# A nanobody against a DUF86 protein, substitution by substitution

A phenylalanine sits on a helix of the DUF86 domain-containing protein from Brevundimonas sp., close to a short glycine-proline loop. This patch is the site for a designed nanobody, a VHH of 126 residues.

Target sequence: MPFDRGDLDYFDSMIEAAERIFRYIGPMSEAEFINRMIVFDAVCLNLIRIGEAARFLSEAAKAALPETHWPDVVTLRNRIAHGYASLDARIIWLTATKDVPELATRISALMERPD

Starting binder: QVQLQESGGGLVMTGGSLRLSCAVSGRISRLKNMAWFRQAPGKEREFVSGMMLLFDITYSADSVKDRFTISRDKTKNTVYLQMNSLKPEDTAVYYCAAIRSSDIATMPDPDAIDYWGQGTQVTVSS

Predicted complex (target, then binder):
Amino acid sequence: MPFDRGDLDYFDSMIEAAERIFRYIGPMSEAEFINRMIVFDAVCLNLIRIGEAARFLSEAAKAALPETHWPDVVTLRNRIAHGYASLDARIIWLTATKDVPELATRISALMERPD
Amino acid sequence: QVQLQESGGGLVMTGGSLRLSCAVSGRISRLKNMAWFRQAPGKEREFVSGMMLLFDITYSADSVKDRFTISRDKTKNTVYLQMNSLKPEDTAVYYCAAIRSSDIATMPDPDAIDYWGQGTQVTVSS
Repeated sequence: MPFDRGDLDYFDSMIEAAERIFRYIGPMSEAEFINRMIVFDAVCLNLIRIGEAARFLSEAAKAALPETHWPDVVTLRNRIAHGYASLDARIIWLTATKDVPELATRISALMERPD
Repeated sequence: QVQLQESGGGLVMTGGSLRLSCAVSGRISRLKNMAWFRQAPGKEREFVSGMMLLFDITYSADSVKDRFTISRDKTKNTVYLQMNSLKPEDTAVYYCAAIRSSDIATMPDPDAIDYWGQGTQVTVSS
């Protein structure tokens, strides 16, 4: 195990938040997502959770997933919190439906490696 | 290459049930999402139900949400569609679909599907 229990807890938090995002979106279209304010807010909250957990990951934990562009993940919380009123809903949609599933896949694969 | 083979279609009365199966073979470890589509005569192929394989999270079109359930058996590499309370408008050829991308927005888009099965006919009579 190249990283400590704190990193595993942060990875678990990221996976939990990702799973919530996937359940909230369901099969809706981008247009439906933009018009469903409660879903939009819930997705943004869970993206903030992912960014917060990523901020506390060790460099060793980040190095274990070198294909992930960690600066984008780490700053996610601040980008949403600072610009909430002017958020581009298309960017949030793409983040939730494309980037988060890719990240969750990589984290899940890492956490299933035998030691 | 991935191969998808549907079975379980047939004729059923209104209000009845059917369970479709999709046997998945080949290089299945690269698949991220699975879906069922259907195509009625003279209509476009439309999304019915899908599954994100990582978490077994399922999605269904509004028209079937309370009646159809997608599931799978990992040990048999088989995906199922349980269809309950069938109606004449459910009559269609049903297709199994597989997706390599983890992008969950690709699931309901027929143009984003990587692999299609041959289809199985479901006919719901009065």

Every structure and effect here is computed, by comparing predicted interfaces, and none is measured. Numbering runs sequentially along each chain, with no antibody scheme. Each candidate is built on the best design so far and compared with it, and all substitutions are in the binder.

## L54E and Y59D

In the binder's CDR2, L54 rests on target A104 and T105. Binder Y59 hydrogen-bonds to the backbone of target F22 and lies against target G26 and P27. Which direction does binding move with L54E and Y59D?

Prediction: Steeply downward, with no reliable pose. Aspartate is probably too short to replace the tyrosine's contacts, though either substitution could be responsible. The starting design stays.

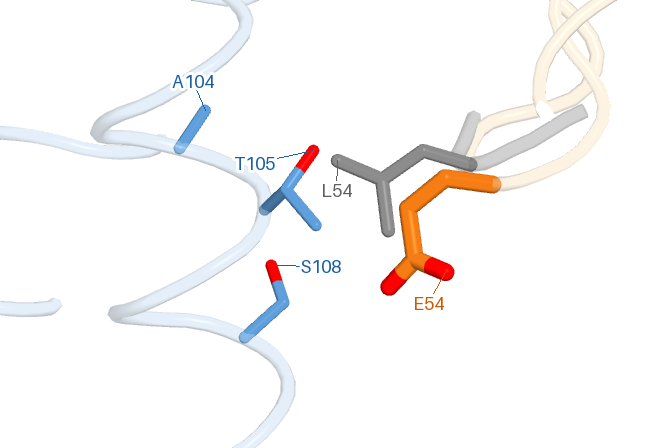
L54E laid onto the earlier design's pose near target A104, T105 and S108, with the old side chain gray, the new one orange and target residues blue. In every panel, a dashed line is a polar contact in that particular model; the discussion ignores those that don't recur across predictions.

## Y59E

This candidate changes only binder Y59, which bridges the target's F22 backbone and G26–P27 loop. What is the effect of Y59E on binding?

Prediction: Negative, and strongly so. The binder finds no convincing placement. Glutamate likely lacks both a flat face to lay against proline and a hydrogen to donate to a backbone carbonyl.

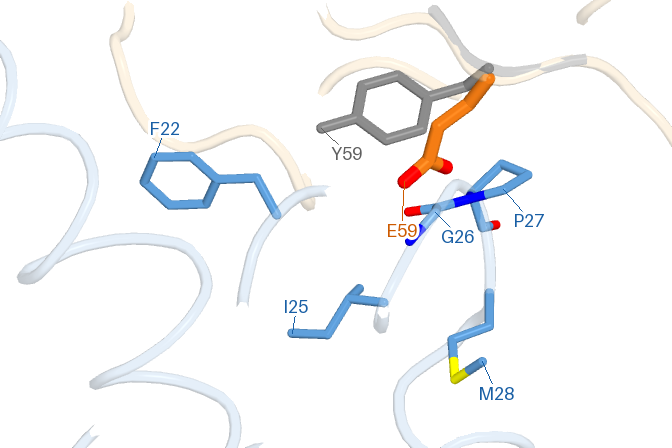
Y59E laid onto the earlier design's pose, with target F22, G26 and P27.

## K32R

Binder K32, in CDR1, only grazes target T105. Is K32R a neutral change as far as binding goes?

Prediction: No, it is highly detrimental, and the pose becomes uncertain. The charge is preserved and the original contact is marginal, so the contacts do not explain this loss.

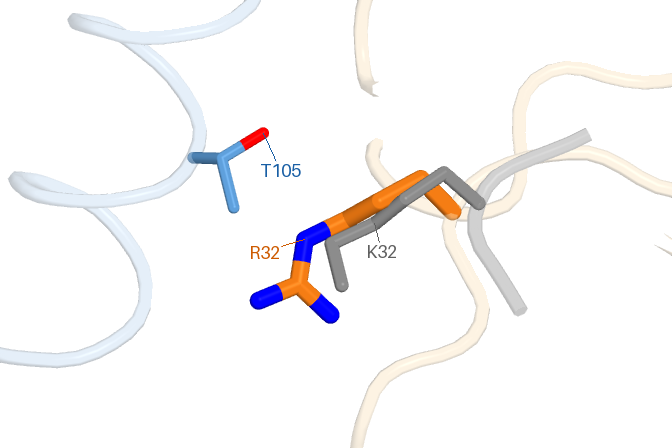
K32R beside target T105.

## D103N and A105V

In CDR3, binder D103 leans on target K98, and binder A105 on target T97. If the binder carried D103N and A105V, would its binding get stronger?

Prediction: No, it would weaken greatly, leaving no dependable complex. Branched valine might crowd a spot that suits alanine, or asparagine might be a poorer neighbour for the lysine. Their effects cannot be separated.

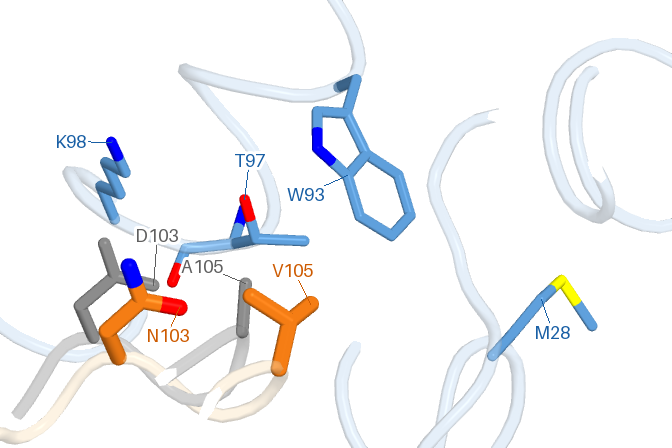
D103N and A105V with target W93, T97 and K98.

## L54K and Y59H

Binder L54 contacts target A104 and T105, while binder Y59 holds the target's F22 backbone, G26 and P27. Which direction does binding move with L54K and Y59H?

Prediction: Far downward, and no trustworthy pose emerges. Histidine offers a smaller, more polar ring that may cover the loop less well, but this pair alone cannot assign the loss.

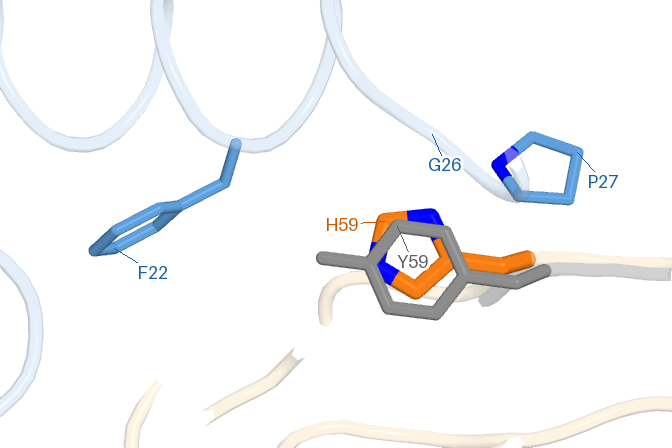
Y59H with target F22, G26 and P27.

## M52K and S102F

Binder M52, in CDR2, presses on target F22, and binder S102, in CDR3, meets target P101. How do M52K and S102F affect binding?

Prediction: Negatively, by a wide margin, with the docking left unresolved. Lysine could bury a charge against the target's aromatic ring, and phenylalanine could overfill the serine's space. Either might suffice.

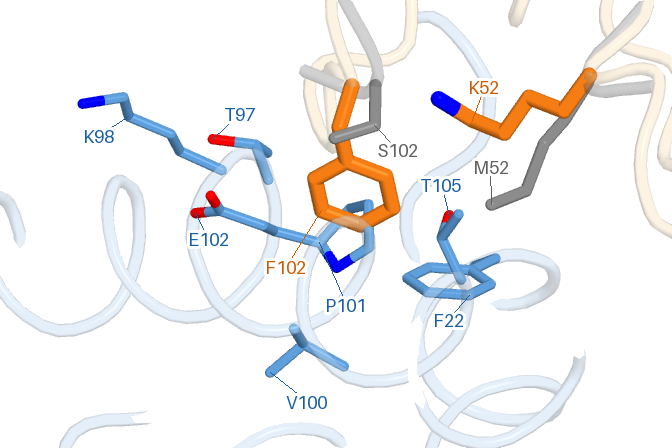
M52K and S102F laid onto the earlier design's pose, with target F22, K98 and P101.

## D103E and I104L

Binder D103 touches target K98. Binder I104 nestles against target F22 and T97, forming a backbone-to-backbone hydrogen bond with the latter. Are D103E and I104L together neutral for binding?

Prediction: No, they are very detrimental, and no clear binding mode remains. Both are chemically conservative, but even an extra methylene or a shifted branch might disturb a closely fitted loop. This candidate does not show which matters.

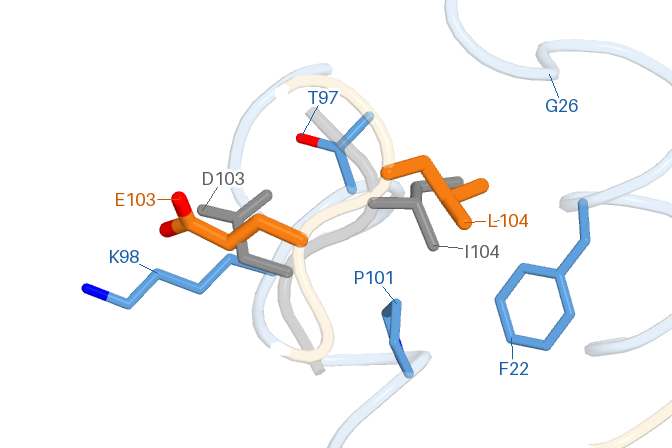
D103E and I104L with target F22, T97, K98 and P101.

## I57F and S102A

Binder I57, in CDR2, lies across target F22 and R23, and binder S102 abuts target P101. Would binding get stronger with I57F and S102A?

Prediction: No, it would weaken sharply, and the binder cannot be placed with confidence. The rigid phenyl ring may fit badly against the helix, or the serine hydroxyl may help shape CDR3. Neither is tested alone.

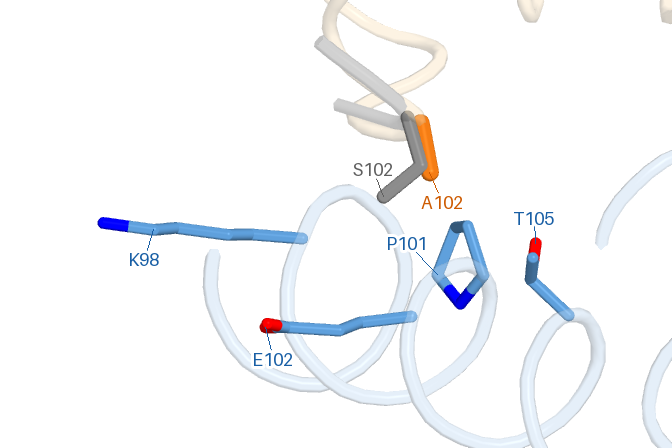
S102A with target K98, P101, E102 and T105.

## F55Y and Y59S

Binder F55, in CDR2, sits among target I15, E19, F22 and A104. Binder Y59 spans the target's F22 backbone, G26 and P27. Which way does binding move with F55Y and Y59S?

Prediction: A long way downward, without a credible pose. Serine keeps a hydroxyl but loses the ring that positions it, while tyrosine adds a polar tip in a largely nonpolar nook. Both could contribute.

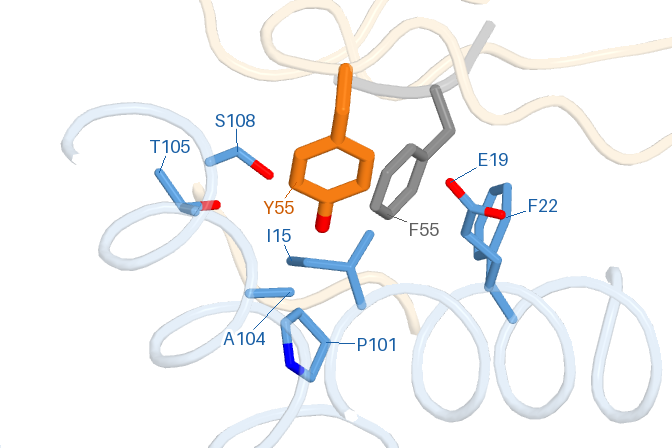
F55Y with target I15, E19, F22 and A104.

## I104Y

Binder I104 fits against target F22 and T97 while its backbone bonds to that of T97. What is the effect of I104Y on binding?

Prediction: Negative, severely so, and the arrangement is no longer well defined. Tyrosine is probably too large for this space and may push the two backbones apart.

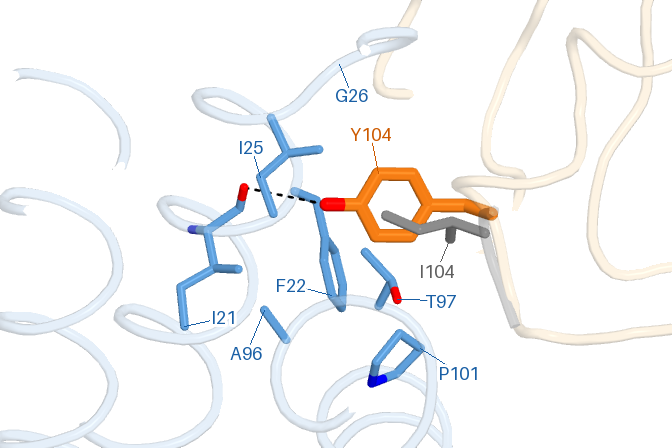
I104Y with target F22, I25, G26 and T97.

## L54K

The starting design is still the best design so far, with binder L54 against target A104 and T105. Is L54K by itself neutral for binding?

Prediction: No, it is beneficial. Binder K54 lies along target S108 and forms a salt bridge with target E112, and binder I57 gains contact with target E19. Lysine's long chain apparently reaches a charge farther along the helix that leucine cannot use. This points to Y59H as the likely liability in the earlier pair. L54K is carried forward.

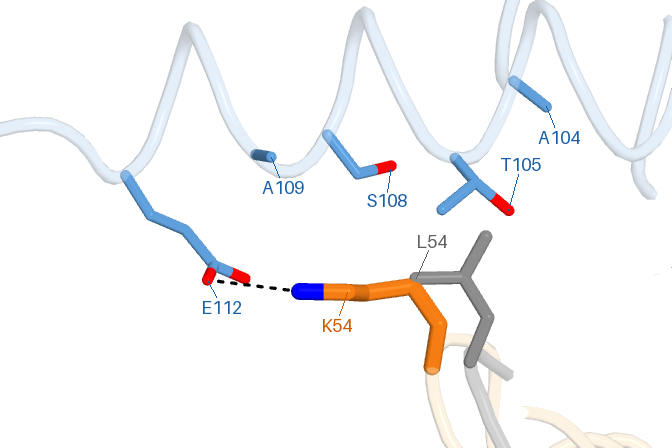
L54K with target A104, T105, S108 and E112.

## R100E and I104L

Binder R100, in CDR3, has no lasting contact with the target. Binder I104 now touches target F22, I25 and T97 and has its backbone bond to T97. If the binder carried R100E and I104L, would its binding get stronger?

Prediction: Yes, it would get stronger. Binder L104 keeps F22, T97 and the backbone bond but loses I25, and binder E100 makes no steady contact either. The contacts do not explain the gain, and neither substitution can claim it alone. Leucine is evidently acceptable here, casting suspicion on D103E earlier, although the background differs. Both substitutions are kept.

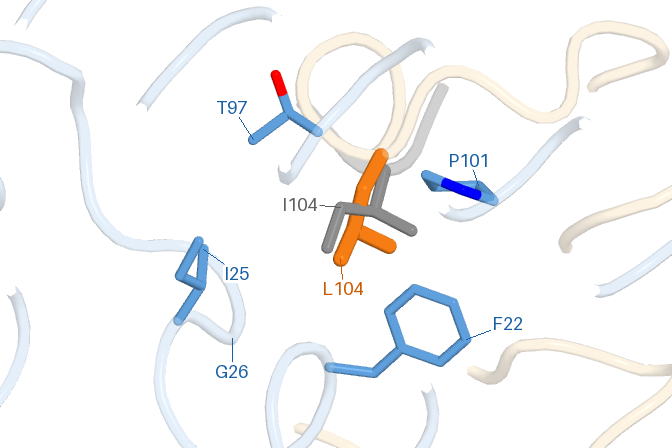
I104L with target F22, I25, T97 and P101.

## I57G

Binder I57 covers target E19, F22 and R23. Which direction does binding move with I57G?

Prediction: Sharply downward, with no settled pose. Glycine removes the whole side chain, presumably uncovering part of the target's phenylalanine and loosening CDR2. The substitution is dropped.

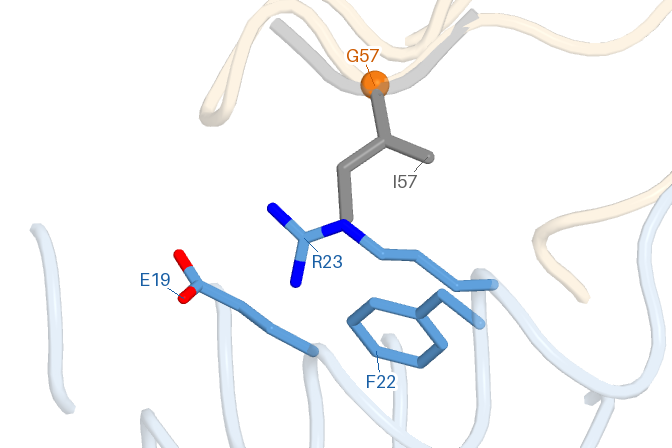
I57G laid onto the earlier design's pose, with target E19, F22 and R23.

## D103Y

Binder D103 still rests against target K98. What does D103Y do to binding?

Prediction: Harm, and a great deal of it. No reliable complex forms in the model. The long phenol side chain may not fit beside this helix, though without a pose that remains a guess.

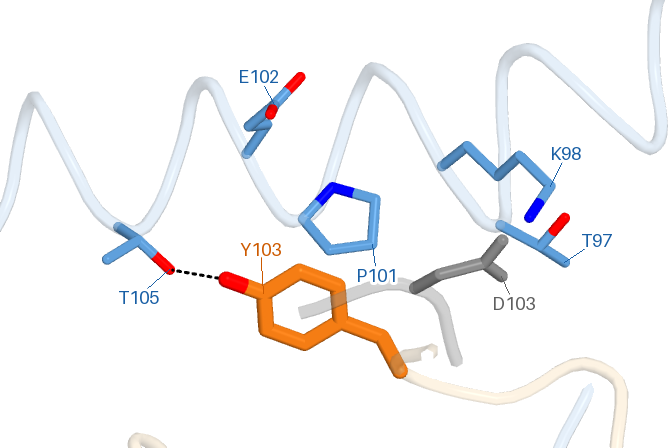
D103Y with target T97, K98, P101 and E102.

## K32Y and L104A

Binder K32 just brushes target T105. Binder L104 contacts target F22 and T97 and shares a backbone hydrogen bond with T97. Are K32Y and L104A a neutral pair for binding?

Prediction: No, they are strongly detrimental, and the binder's position is in doubt. Alanine would likely leave a gap beside target F22, but binder position 32 has already proved sensitive, so the cause is unresolved.

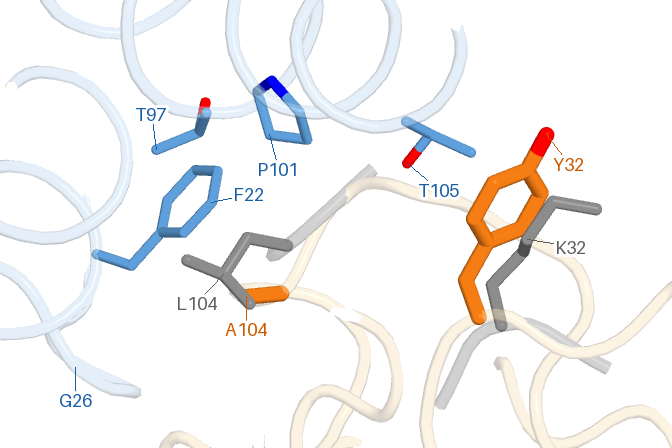
K32Y and L104A with target F22, T97, P101 and T105.

## F55Y

Binder F55 is now tucked among target E19, F22 and A104. Would F55Y alone make binding stronger?

Prediction: No, it would weaken it drastically, leaving no convincing pose. The only addition is a hydroxyl, which suggests that the ring's tip lacks either room or a suitable polar partner.

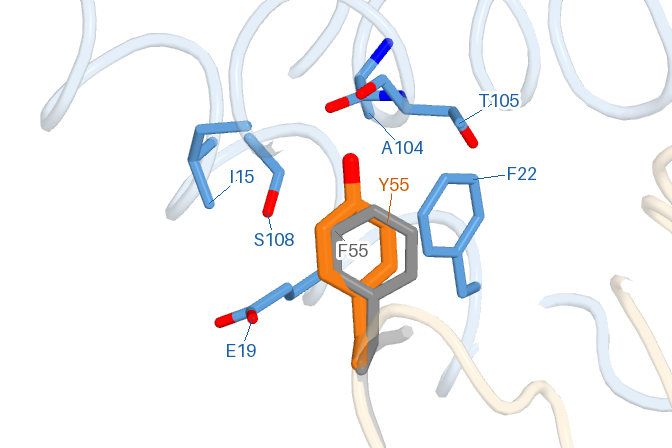
F55Y laid onto the earlier design's pose, with target I15, E19, F22 and A104.

## D103H and P108R

In CDR3, binder D103 touches target K98, and binder P108 touches target P27. Which direction does binding move with D103H and P108R?

Prediction: Upward. Binder H103 contacts target W93, T97 and K98 and hydrogen-bonds to T97. Binder R108 stays against target P27, hydrogen-bonds to its backbone and forms a salt bridge with target E32.

Nearby, binder L104 gains target G26, binder A105 gains target W93, and binder M107 gains target P27, which the binder's framework residue F47 lets go. A compact hydrogen-bonding ring and a long cation plausibly suit these partly polar edges, though the credit cannot be divided. Both substitutions are carried forward.

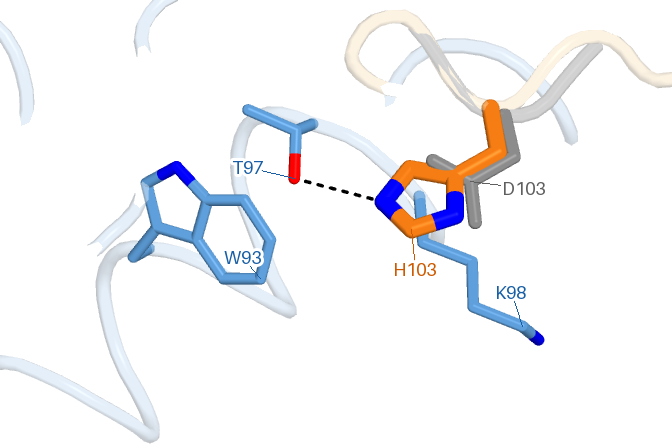
D103H with target W93, T97 and K98.

## Y59H

Binder Y59 now lies against target F22, G26 and P27 and still hydrogen-bonds to the F22 backbone. What is the effect of Y59H on binding?

Prediction: Negative, and heavily so, although a pose persists. Binder H59 keeps the hydrogen bond and the loop contacts but no longer packs against target F22. Binder H103 loses its hydrogen bond to target T97, and binder L104 loses target G26 and P101. A new bond from binder R108 to the backbone of target M28 does not compensate. Tyrosine's larger ring therefore seems to matter beyond its hydrogen bond, and Y59 stays.

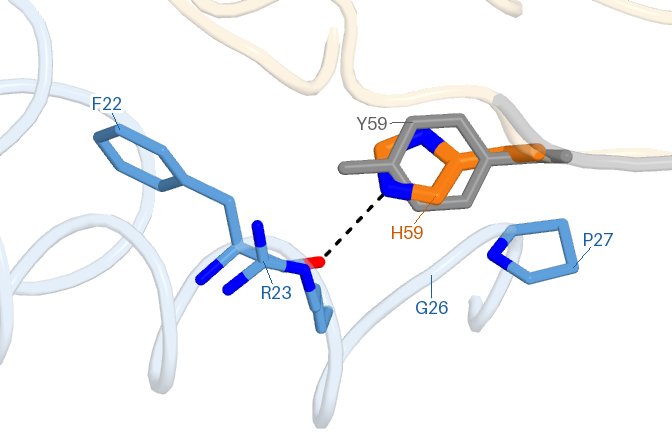
Y59H with target F22, R23, G26 and P27.

## The best design overall

The best design carries L54K, R100E, D103H, I104L and P108R. Its interface is modelled with confidence, and it is predicted to bind far better than the starting design.

Final binder: QVQLQESGGGLVMTGGSLRLSCAVSGRISRLKNMAWFRQAPGKEREFVSGMMLKFDITYSADSVKDRFTISRDKTKNTVYLQMNSLKPEDTAVYYCAAIESSHLATMRDPDAIDYWGQGTQVTVSS

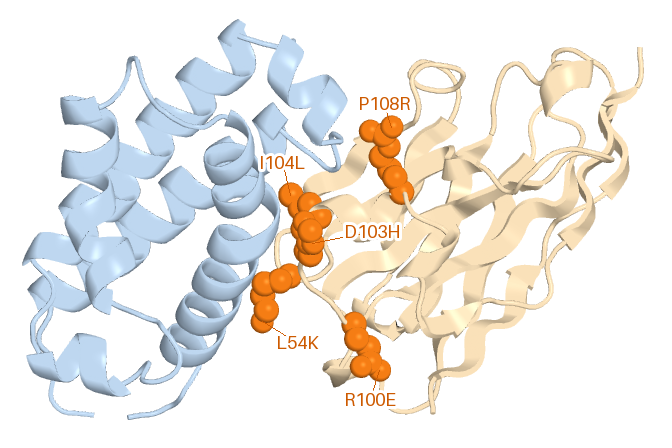
The whole final complex, with the target pale blue, the binder pale orange and side chains that differ from the start as orange spheres.

## What this target wants from a binder

The predictions favor a close, mostly nonpolar enclosure of target F22, built from binder M52, F55, I57, Y59 and L104. Binder position 55 prefers phenylalanine to tyrosine, and position 57 does better with isoleucine than glycine. Position 59 favors tyrosine, which combines a backbone hydrogen bond with broad ring contact. Position 104 suits leucine or isoleucine, with its backbone bonded to target T97.

At the edges, the predictions favor long, positive side chains that reach acidic partners: binder K54 to target E112, and binder R108 to target E32. A histidine at binder position 103 fits beside target W93, T97 and K98. Only K54 shows its benefit alone, since H103 and R108 arrive together, as do E100 and L104.

The predictions argue against shortening or charging binder Y59, removing the side chain of binder I57, and placing tyrosine at binder positions 55, 103 or 104. Binder M52, S102 and A105 are safest left alone, though the evidence comes only from paired substitutions. Binder K32 is also worth keeping, because even arginine there is predicted to weaken binding greatly, for reasons its slight contact does not reveal.